# Designing a nanobody against the immunity protein Imm1

The site on Imm1, an immunity protein from Cyanophyceae, poses a mixed chemical problem. Its strands offer a largely nonpolar surface, while the neighbouring loops and a helix carry acidic groups. A binder has to cover the greasy part without leaving those charges short of water or polar partners.

Target sequence, possibly a single domain of the protein: MFVLDLSVEKWVGPLDEGHLIDNPTWQQIESAICELDGKTKTLVTLGADEETYMTIGGGKGGKYIVSVTFDNIDFYNSVDRSLGSKMEKLVVGGQLGNYPAKISVDLQTALLAAQTFARSGELEESVTWENSESLAMVGSAR

Starting nanobody (VHH) sequence: DVQLQESGGGLVQAGGSLRLSCAASGSSLSDYVTGWWRQAPGKEREFVARISISGTIRLADSVKGRFTISIDSAENTLALQMNRLKPEDTAVYYCFAYFFINYWGQGTQVTVSS

Co-folded model of the target and the binder:
């Protein structure tokens, strides 16, 4: 597979007792994503190298945020364009944050995006992707 | 969520130096990919430098050897040291932080006169 490592979080109070799995199977990746609960398991990272990775966060209420980078310079979010830019709260990386509704996707979309990236390092064509810079113009600190 | 405020811009002669600072509040910069972009009049926004969450630095080719990026974790600030400035470095410089979405500062003007 294109993906070489799987990182998962497991929060026990203030401590992350998560782990890293080298050369994960798709079944291990799928299980990790499905186990996201927005509480103790809020972030999964699929790594090809330090610069190229997909991050999937959330899980509460069946809502997920998916981010991909190939260089740590440009970042791409999966988007549901039927949703607006109203800010919604989601726990990701063990922290409550505010995210535009449109970058929340369902579990099926997150799994499909993850499968294509894990196997081939590509952005799933049936998923809508937007550069985070175009999204950030709504979230600018002004 | 994080709020970002740039400072340190100004007018400087070619060959001079400036140090830009970006103060962060609301969250620790160590949880973000952080960096600097710039935009000159009539041009598209251009990548300058970033630090990954693991601390790996990347600089645009046009500034390698002249610019240095750093984080002060105790002060929660991001810095850009700019040496041997050229007129083509004239731009508004924006601090950014990324975790699933981009957070941007308001920008600080750097003007390099010949």
């Amino acid at each position: 597979m294109f993906v070489l490592d799987l990182s998962v979080e497991k929060w026990v109070g203030p401590l992350d007792e998560g782990h890293l799995i080298d050369n994960p199977t798709w079944q291990q990746i799928e299980s990790a994503i499905c186990e996201l609960d927005g509480k103790t398991k809020t972030l999964v990272t699929l790594g090809a190298d330090e610069e190229t990775y997909m991050t999937i966060g959330g899980g509460k209420g069946g809502k997920y945020i998916v981010s991909v980078t190939f260089d740590n310079i440009d970042f791409y979010n999966s988007v549901d364009r039927s949703l607006g830019s109203k800010m919604e709260k989601l726990v990701v990386g063990g922290q409550l944050g505010n995210y535009p509704a449109k970058i929340s996707v369902d579990l099926q979309t997150a799994l499909l995006a993850a499968q294509t990236f894990a196997r081939s390092g590509e952005l799933e064509e049936s998923v809508t992707w937007e550069n985070s810079e175009s999204l950030a113009m709504v979230g600018s600190a002004r | 969520d994080v709020q970002l405020q740039e400072s340190g811009g100004g007018l400087v002669q070619a060959g001079g130096s400036l140090r830009l600072s970006c103060a962060a509040s609301g969250s620790s910069l160590s949880d973000y990919v952080t960096g600097w972009w710039r935009q000159a009049p009539g041009k598209e926004r251009e990548f300058v430098a970033r630090i990954s969450i693991s601390g790996t630095i990347r600089l645009a080719d046009s500034v390698k050897g002249r610019f240095t990026i750093s984080i002060d974790s105790a002060e929660n600030t991001l810095a850009l040291q700019m040496n041997r400035l050229k007129p083509e470095d004239t731009a508004v410089y924006y601090c950014f932080a990324y975790f699933f979405i981009n957070y941007w500062g308001q920008g600080t003007q750097v003007t390099v006169s010949s």

All structures and outcomes here are computed, so however plausible a binding effect looks, it has not been measured. Residues are numbered sequentially along each chain, not by an antibody scheme.

In the starting model, the binder's CDR3 lies across the strands, with F100 among target L43, T55, I65, S67, V92 and Y99. Its CDR2 faces the loops bearing target E50, E51, D71 and N72. From the framework, W37 and F47 rest against target I73, and R45 pairs with target E133. The starting design is the first lead, and each trial edits the current lead and is compared with it.

## Trial 1: D31E + V33Y + S52T + F99N

D31E + V33Y + S52T + F99N ranks far worse than the starting design and is dropped. The variant cannot be placed reliably on the target, so only the old contacts are known. Binder D31 in CDR1 and S52 in CDR2 only graze the target, whereas V33 in CDR1 leans on target F75 and F99 in CDR3 on target V92. Crowding F75 with a tyrosine or offering V92 a polar amide could each be costly, but the four edits cannot be separated.

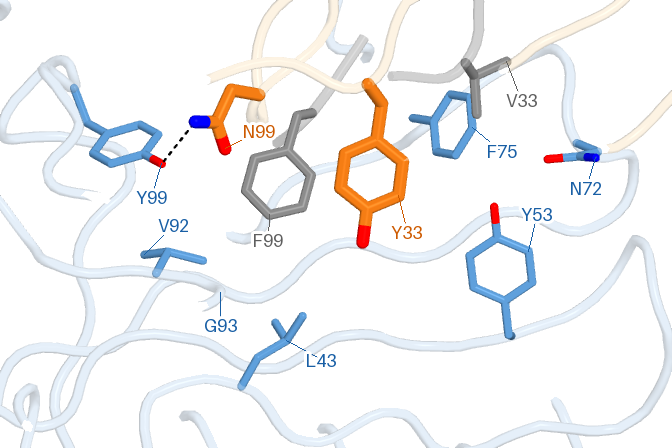
Binder edits F99N and V33Y near target L43, F75 and V92, with old side chains in gray, new ones in orange and target residues in blue. Each close-up shows one of several predicted models, with close polar atoms joined by dashes; the text counts only contacts that most of the models share.

## Trial 2: T56S

With T56S, the modelled interface improves, and the variant becomes the current lead. The CDR2 threonine hydrogen-bonds to target E50 and sits against it. Serine keeps the hydroxyl, sheds the methyl group, and bonds to both E50 and E51. The smaller side chain probably has more freedom to aim its hydroxyl at these acidic neighbours.

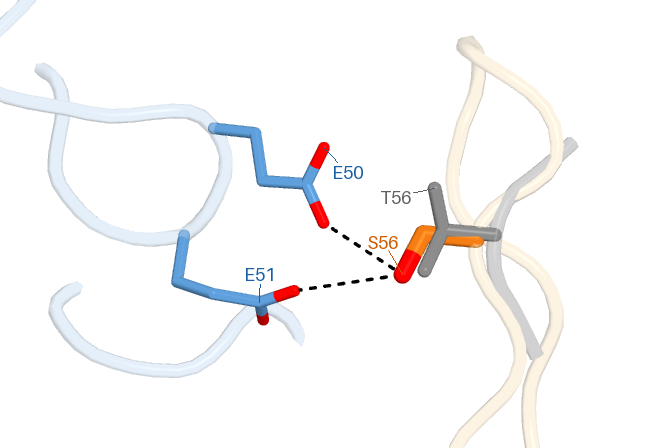
Binder edit T56S beside target E50 and E51.

## Trial 3: Y98F

Y98F leaves the ranking essentially unchanged and is not kept. This CDR3 ring lies against target F75 and S132 in both versions. Removing its hydroxyl costs a hydrogen bond to target S67, while binder F100 picks up contact with target V66. The bond seems to be worth little overall, perhaps because a hydroxyl must give up water to form it.

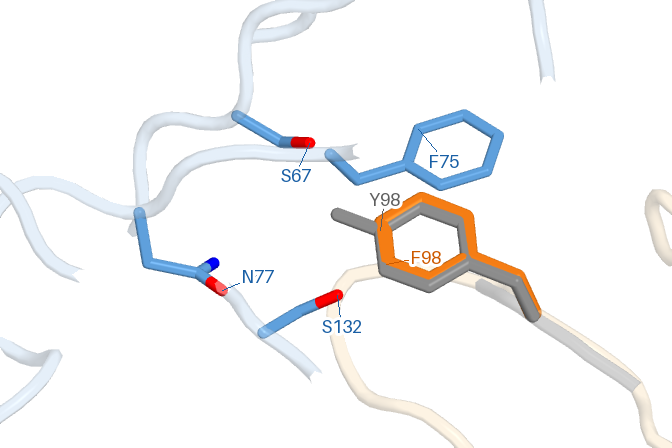
Binder edit Y98F with target S67, F75, N77 and S132.

## Trial 4: D31N + Y98F + F100M + N102F

The combination D31N + Y98F + F100M + N102F is predicted to stabilize the complex, and all four edits enter the current lead. Binder N31 brushes target Q95 just as the aspartate does, and F98 again gives up the bond to target S67. Binder M100 no longer reaches target L43 but keeps the phenylalanine's other neighbours, along with the backbone hydrogen bond to target N77.

At binder position 102 in CDR3, a hydrogen bond to target S132 gives way to a ring lying against F75, S132 and E133. Binder W37 also gains contact with E133. Wider nonpolar coverage and the flexible fit of methionine are both plausible reasons, though only Y98F has been tried alone, and it was neutral.

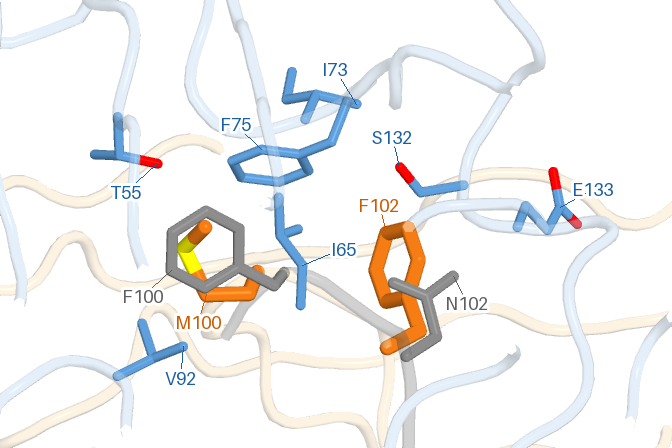
Binder edits F100M and N102F among target T55, I65, F75, V92, S132 and E133.

## Trial 5: R50K + F98Y

R50K + F98Y is predicted to diminish binding sharply, so the current lead stands. Binder R50 in CDR2 forms a salt bridge with target E51 and hydrogen-bonds to the backbone of D71 and N72. Lysine stays against N72, keeps that backbone bond and touches I73, but loses E51 and D71. The bond from binder S54 to target E50 also disappears, as does binder V33's contact with N72.

Binder Y98 regains the bond to target S67 but leaves S132. Since tyrosine and phenylalanine were interchangeable in trial 3, suspicion falls on R50K, although it is not isolated here. Lysine's single amino group cannot span as many acceptors as arginine's broad guanidinium.

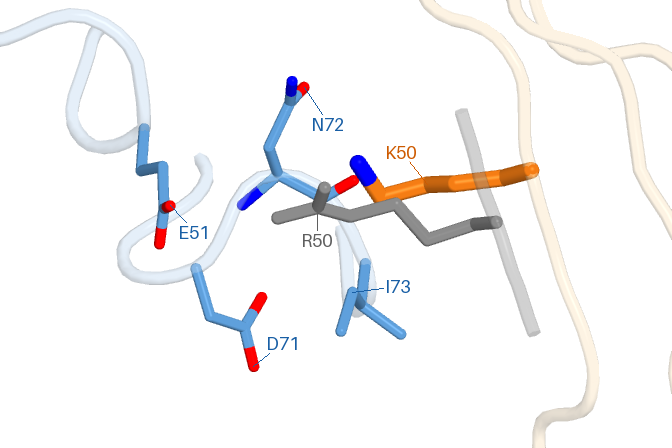
Binder edit R50K with target E51, D71, N72 and I73.

## Trial 6: S28T + T34V

S28T + T34V has no appreciable effect on predicted binding, and neither edit is retained. Both CDR1 positions lack lasting contact with the target before and after the change. Binder D1 gains a hydrogen bond to the backbone of target N98, with no evident benefit.

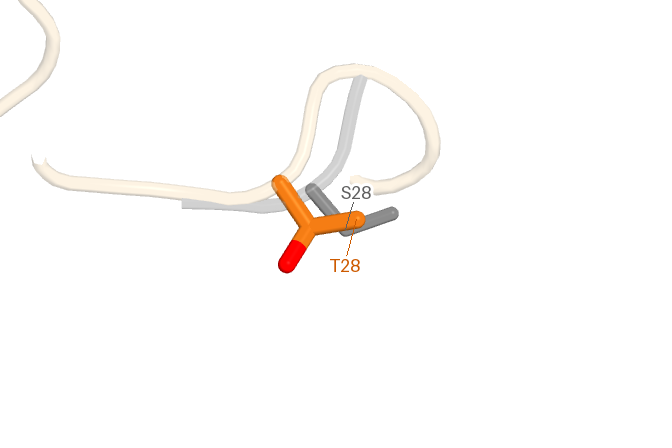
Binder edit S28T, with no target residue close enough to be drawn.

## Trial 7: V33G + S52H + F98M + I101Y

Under V33G + S52H + F98M + I101Y, the modelled interface deteriorates severely, and the set is discarded. Glycine removes binder V33's contact with target N72 and F75, and M98 keeps F75 but loses S132. There are gains too: binder H52 hydrogen-bonds to target Y53, and Y101 in CDR3 keeps target Y99 while trading M137 for P100, I103 and A136.

Meanwhile, binder R50 loses its links to target E51 and D71, and S54 its bond to E50, just as in trial 5. The new contacts apparently fail to compensate for this disruption of CDR2, though no single edit can be blamed.

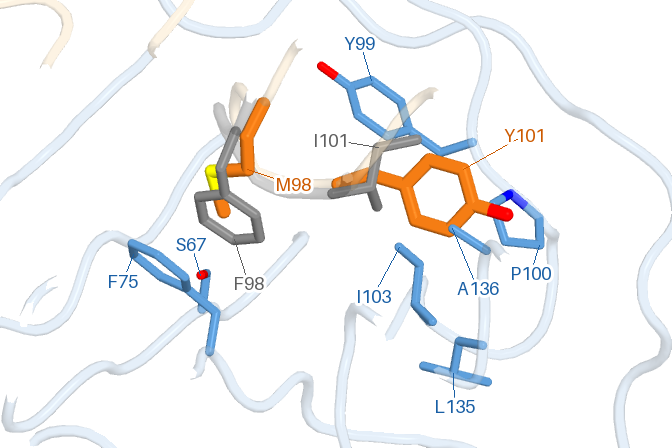
Binder edits I101Y and F98M with target F75, Y99, P100, I103 and A136.

## Trial 8: I101P + F102V

I101P + F102V is predicted to destabilize the complex greatly and goes no further. No dependable binding arrangement emerges. In the current lead, binder I101 touches target Y99 and M137, and F102 covers F75, S132 and E133. Proline restricts the backbone and removes an amide hydrogen, while valine has much less reach than a ring. Either could unseat CDR3.

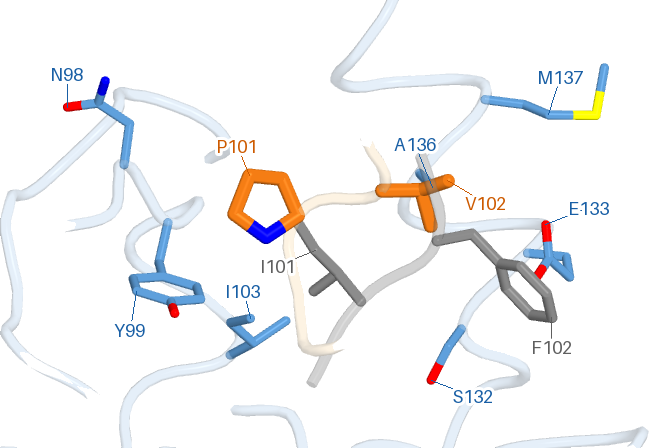
Binder edits F102V and I101P near target Y99, S132, E133 and M137.

## Trial 9: R50K + S54Y + R58K + F98A

R50K + S54Y + R58K + F98A ranks far below the current lead, which is retained. The modelling finds no convincing placement for it. The edits replace both CDR2 arginines, which at this stage form salt bridges with target E51. They also put a bulky ring where binder S54 bonds to target E50, and strip away the F98 ring next to target F75. Polar and nonpolar contacts are disturbed together, so the cause remains open.

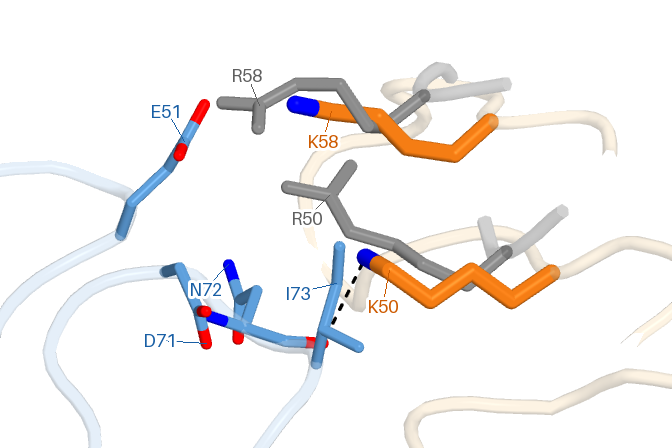
Binder edits R50K and R58K by target E51, D71, N72 and I73.

## Trial 10: S28T

S28T alone ranks level with the current lead and is set aside. Neither serine nor threonine engages the target from this CDR1 position, so the extra methyl group presumably has nothing to act on. As in trial 6, binder D1 gains a bond to the backbone of target N98 without shifting the outcome.

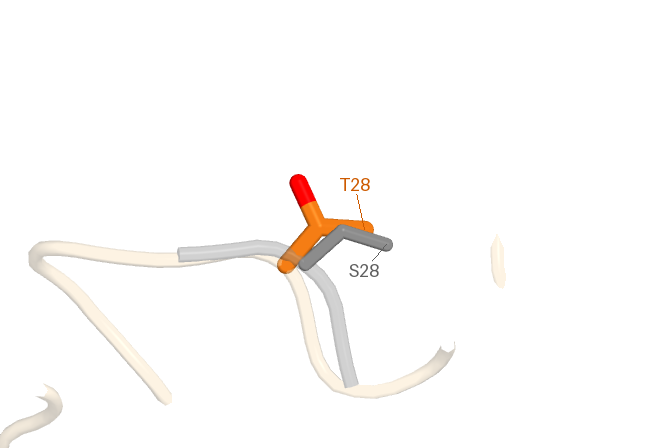
Binder edit S28T, which lies too far from the target for any of its residues to appear.

## Trial 11: F99W

F99W is predicted to diminish binding, and the phenylalanine stays. Both rings lie against target L43 and V92, so the larger indole finds no new partner. Elsewhere, binder V33 loses target N72 and D1 gains the backbone bond to target N98. The contacts do not clearly explain the decline, though the extra bulk may nudge CDR3 out of its preferred position.

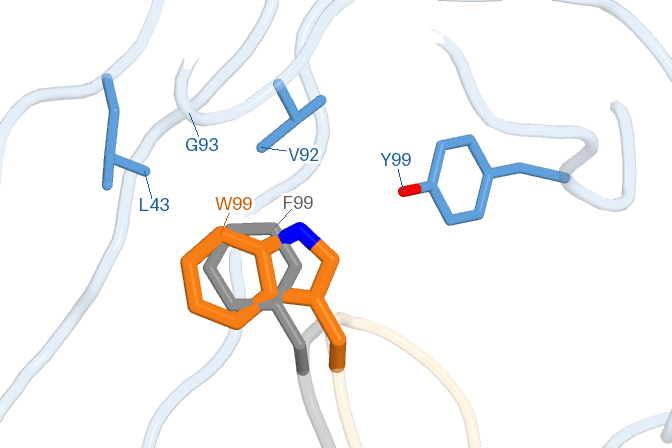
Binder edit F99W with target L43, V92, G93 and Y99.

## Trial 12: M100V

The modelled interface deteriorates markedly with M100V, so methionine is retained. Valine preserves the backbone bond to target N77 and contact with I65, V92 and Y99, but no longer reaches T55 or S67. Binder V33 also loses target N72, while W104 gains target E133. Phenylalanine and methionine both extend to T55 and S67, which suggests that this pocket needs length as well as hydrophobicity. A short, branched side chain probably leaves it partly empty.

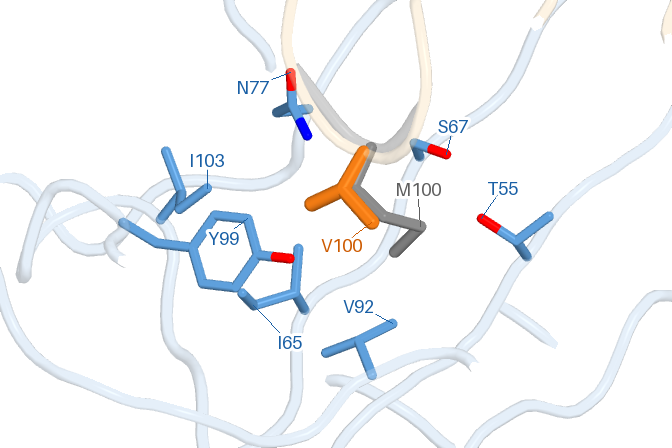
Binder edit M100V among target T55, I65, S67, N77, V92 and Y99.

## Trial 13: T34V + I53R

T34V + I53R is predicted to boost binding, and the pair joins the current lead. Binder position 34 remains away from the target. In CDR2, binder I53 has no persistent partner, and R53 only skims target Y53. Framework residue W104 gains contact with target E133, while binder F98 loses target S132.

These small shifts do not explain the gain. A positive charge may suit the acidic loops facing CDR2, and T34V looked neutral in trial 6, but neither edit is tested alone.

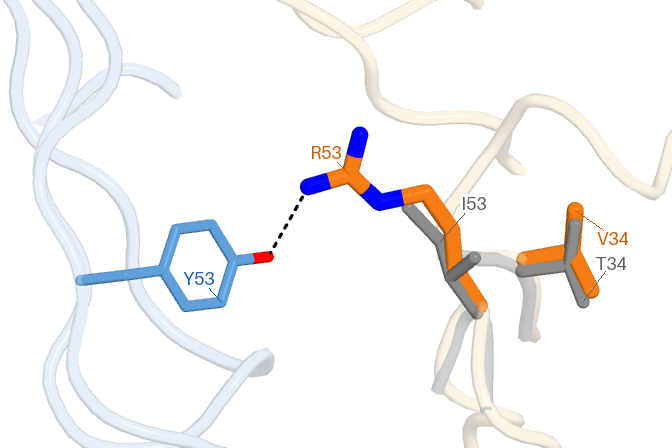
Binder edits I53R and T34V, shown with target Y53.

## Trial 14: S54K + R58Y

Predicted binding holds steady with S54K + R58Y, and the current lead is unchanged. Binder K54 stays against target E50 but loses serine's hydrogen bond and forms no salt bridge in its place. Binder R58 by now only grazes target I73, and tyrosine makes fuller contact there. Binder F98 also recovers target S132. The losses and gains may cancel, or both positions may simply be tolerant.

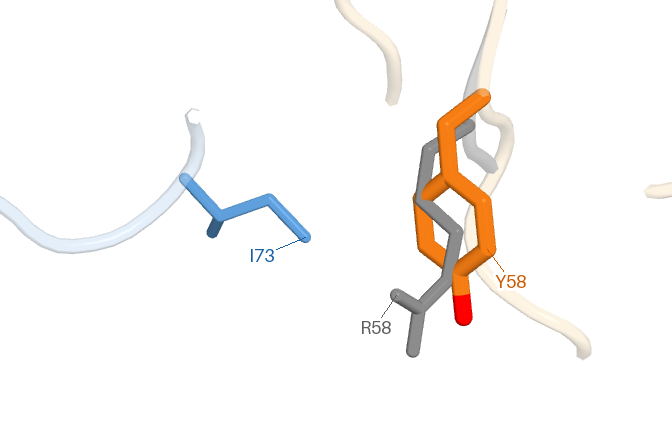
Binder edit R58Y next to target I73.

## Trial 15: F98K + F102W

F98K + F102W ranks much worse and is not adopted. Binder K98 stays beside target F75 and hydrogen-bonds to S67, but brings a charge into a space previously filled by a ring. Binder W102 keeps target F75 and S132 while exchanging E133 for A136, and binder W104 loses E133 too. The cost of burying a charge and a poorer fit of the larger ring are both possible explanations.

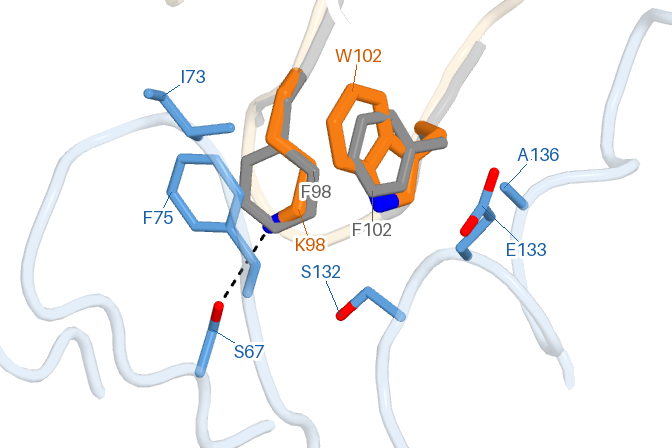
Binder edits F102W and F98K with target S67, F75, S132, E133 and A136.

## The final design

The best design comes from trial 13 and carries D31N + T34V + I53R + T56S + Y98F + F100M + N102F. It ranks far better than the start, and its interface is predicted with confidence.

Final sequence: DVQLQESGGGLVQAGGSLRLSCAASGSSLSNYVVGWWRQAPGKEREFVARISRSGSIRLADSVKGRFTISIDSAENTLALQMNRLKPEDTAVYYCFAFFMIFYWGQGTQVTVSS

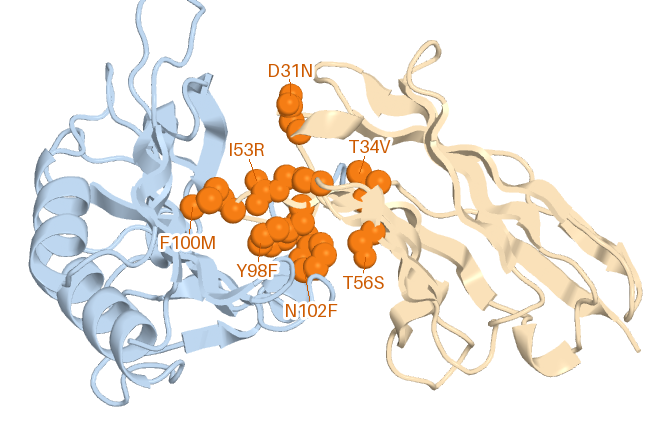
The whole final complex, with the target in pale blue, the binder in pale orange and side chains that differ from the start as orange spheres.

## What this target wants from a binder

The predictions favor a hydrophobic CDR3 of closely matched size. Binder position 100 calls for a long nonpolar side chain, such as methionine, that reaches target T55 and S67 as well as I65, V92 and Y99. Phenylalanine suits position 99, against target L43 and V92, better than tryptophan does. An aromatic ring at 98, with or without a hydroxyl, joins binder V33 and F102 around target F75, while binder I101 covers target Y99 and P100.

At the acidic loops, the favored designs keep binder R50, which ties together target E51, D71 and N72. Serine is preferred to threonine at binder position 56, although its hydrogen bonds do not persist in the final model. Arginine at 53 belongs to a favorable pair, and positions 28, 54 and 58 appear more forgiving. The framework completes the interface, with binder F47 on target I73, W37, R45 and W104 around target E133, and D1 bonded to target N98.

The clearest edits to avoid are shortening position 100 to valine and enlarging position 99 to tryptophan. On the weaker evidence of combined edits, the predictions also disfavor lysine at 50, nonaromatic residues at 98, proline at 101, and replacing V33 or F102 with something much larger or smaller.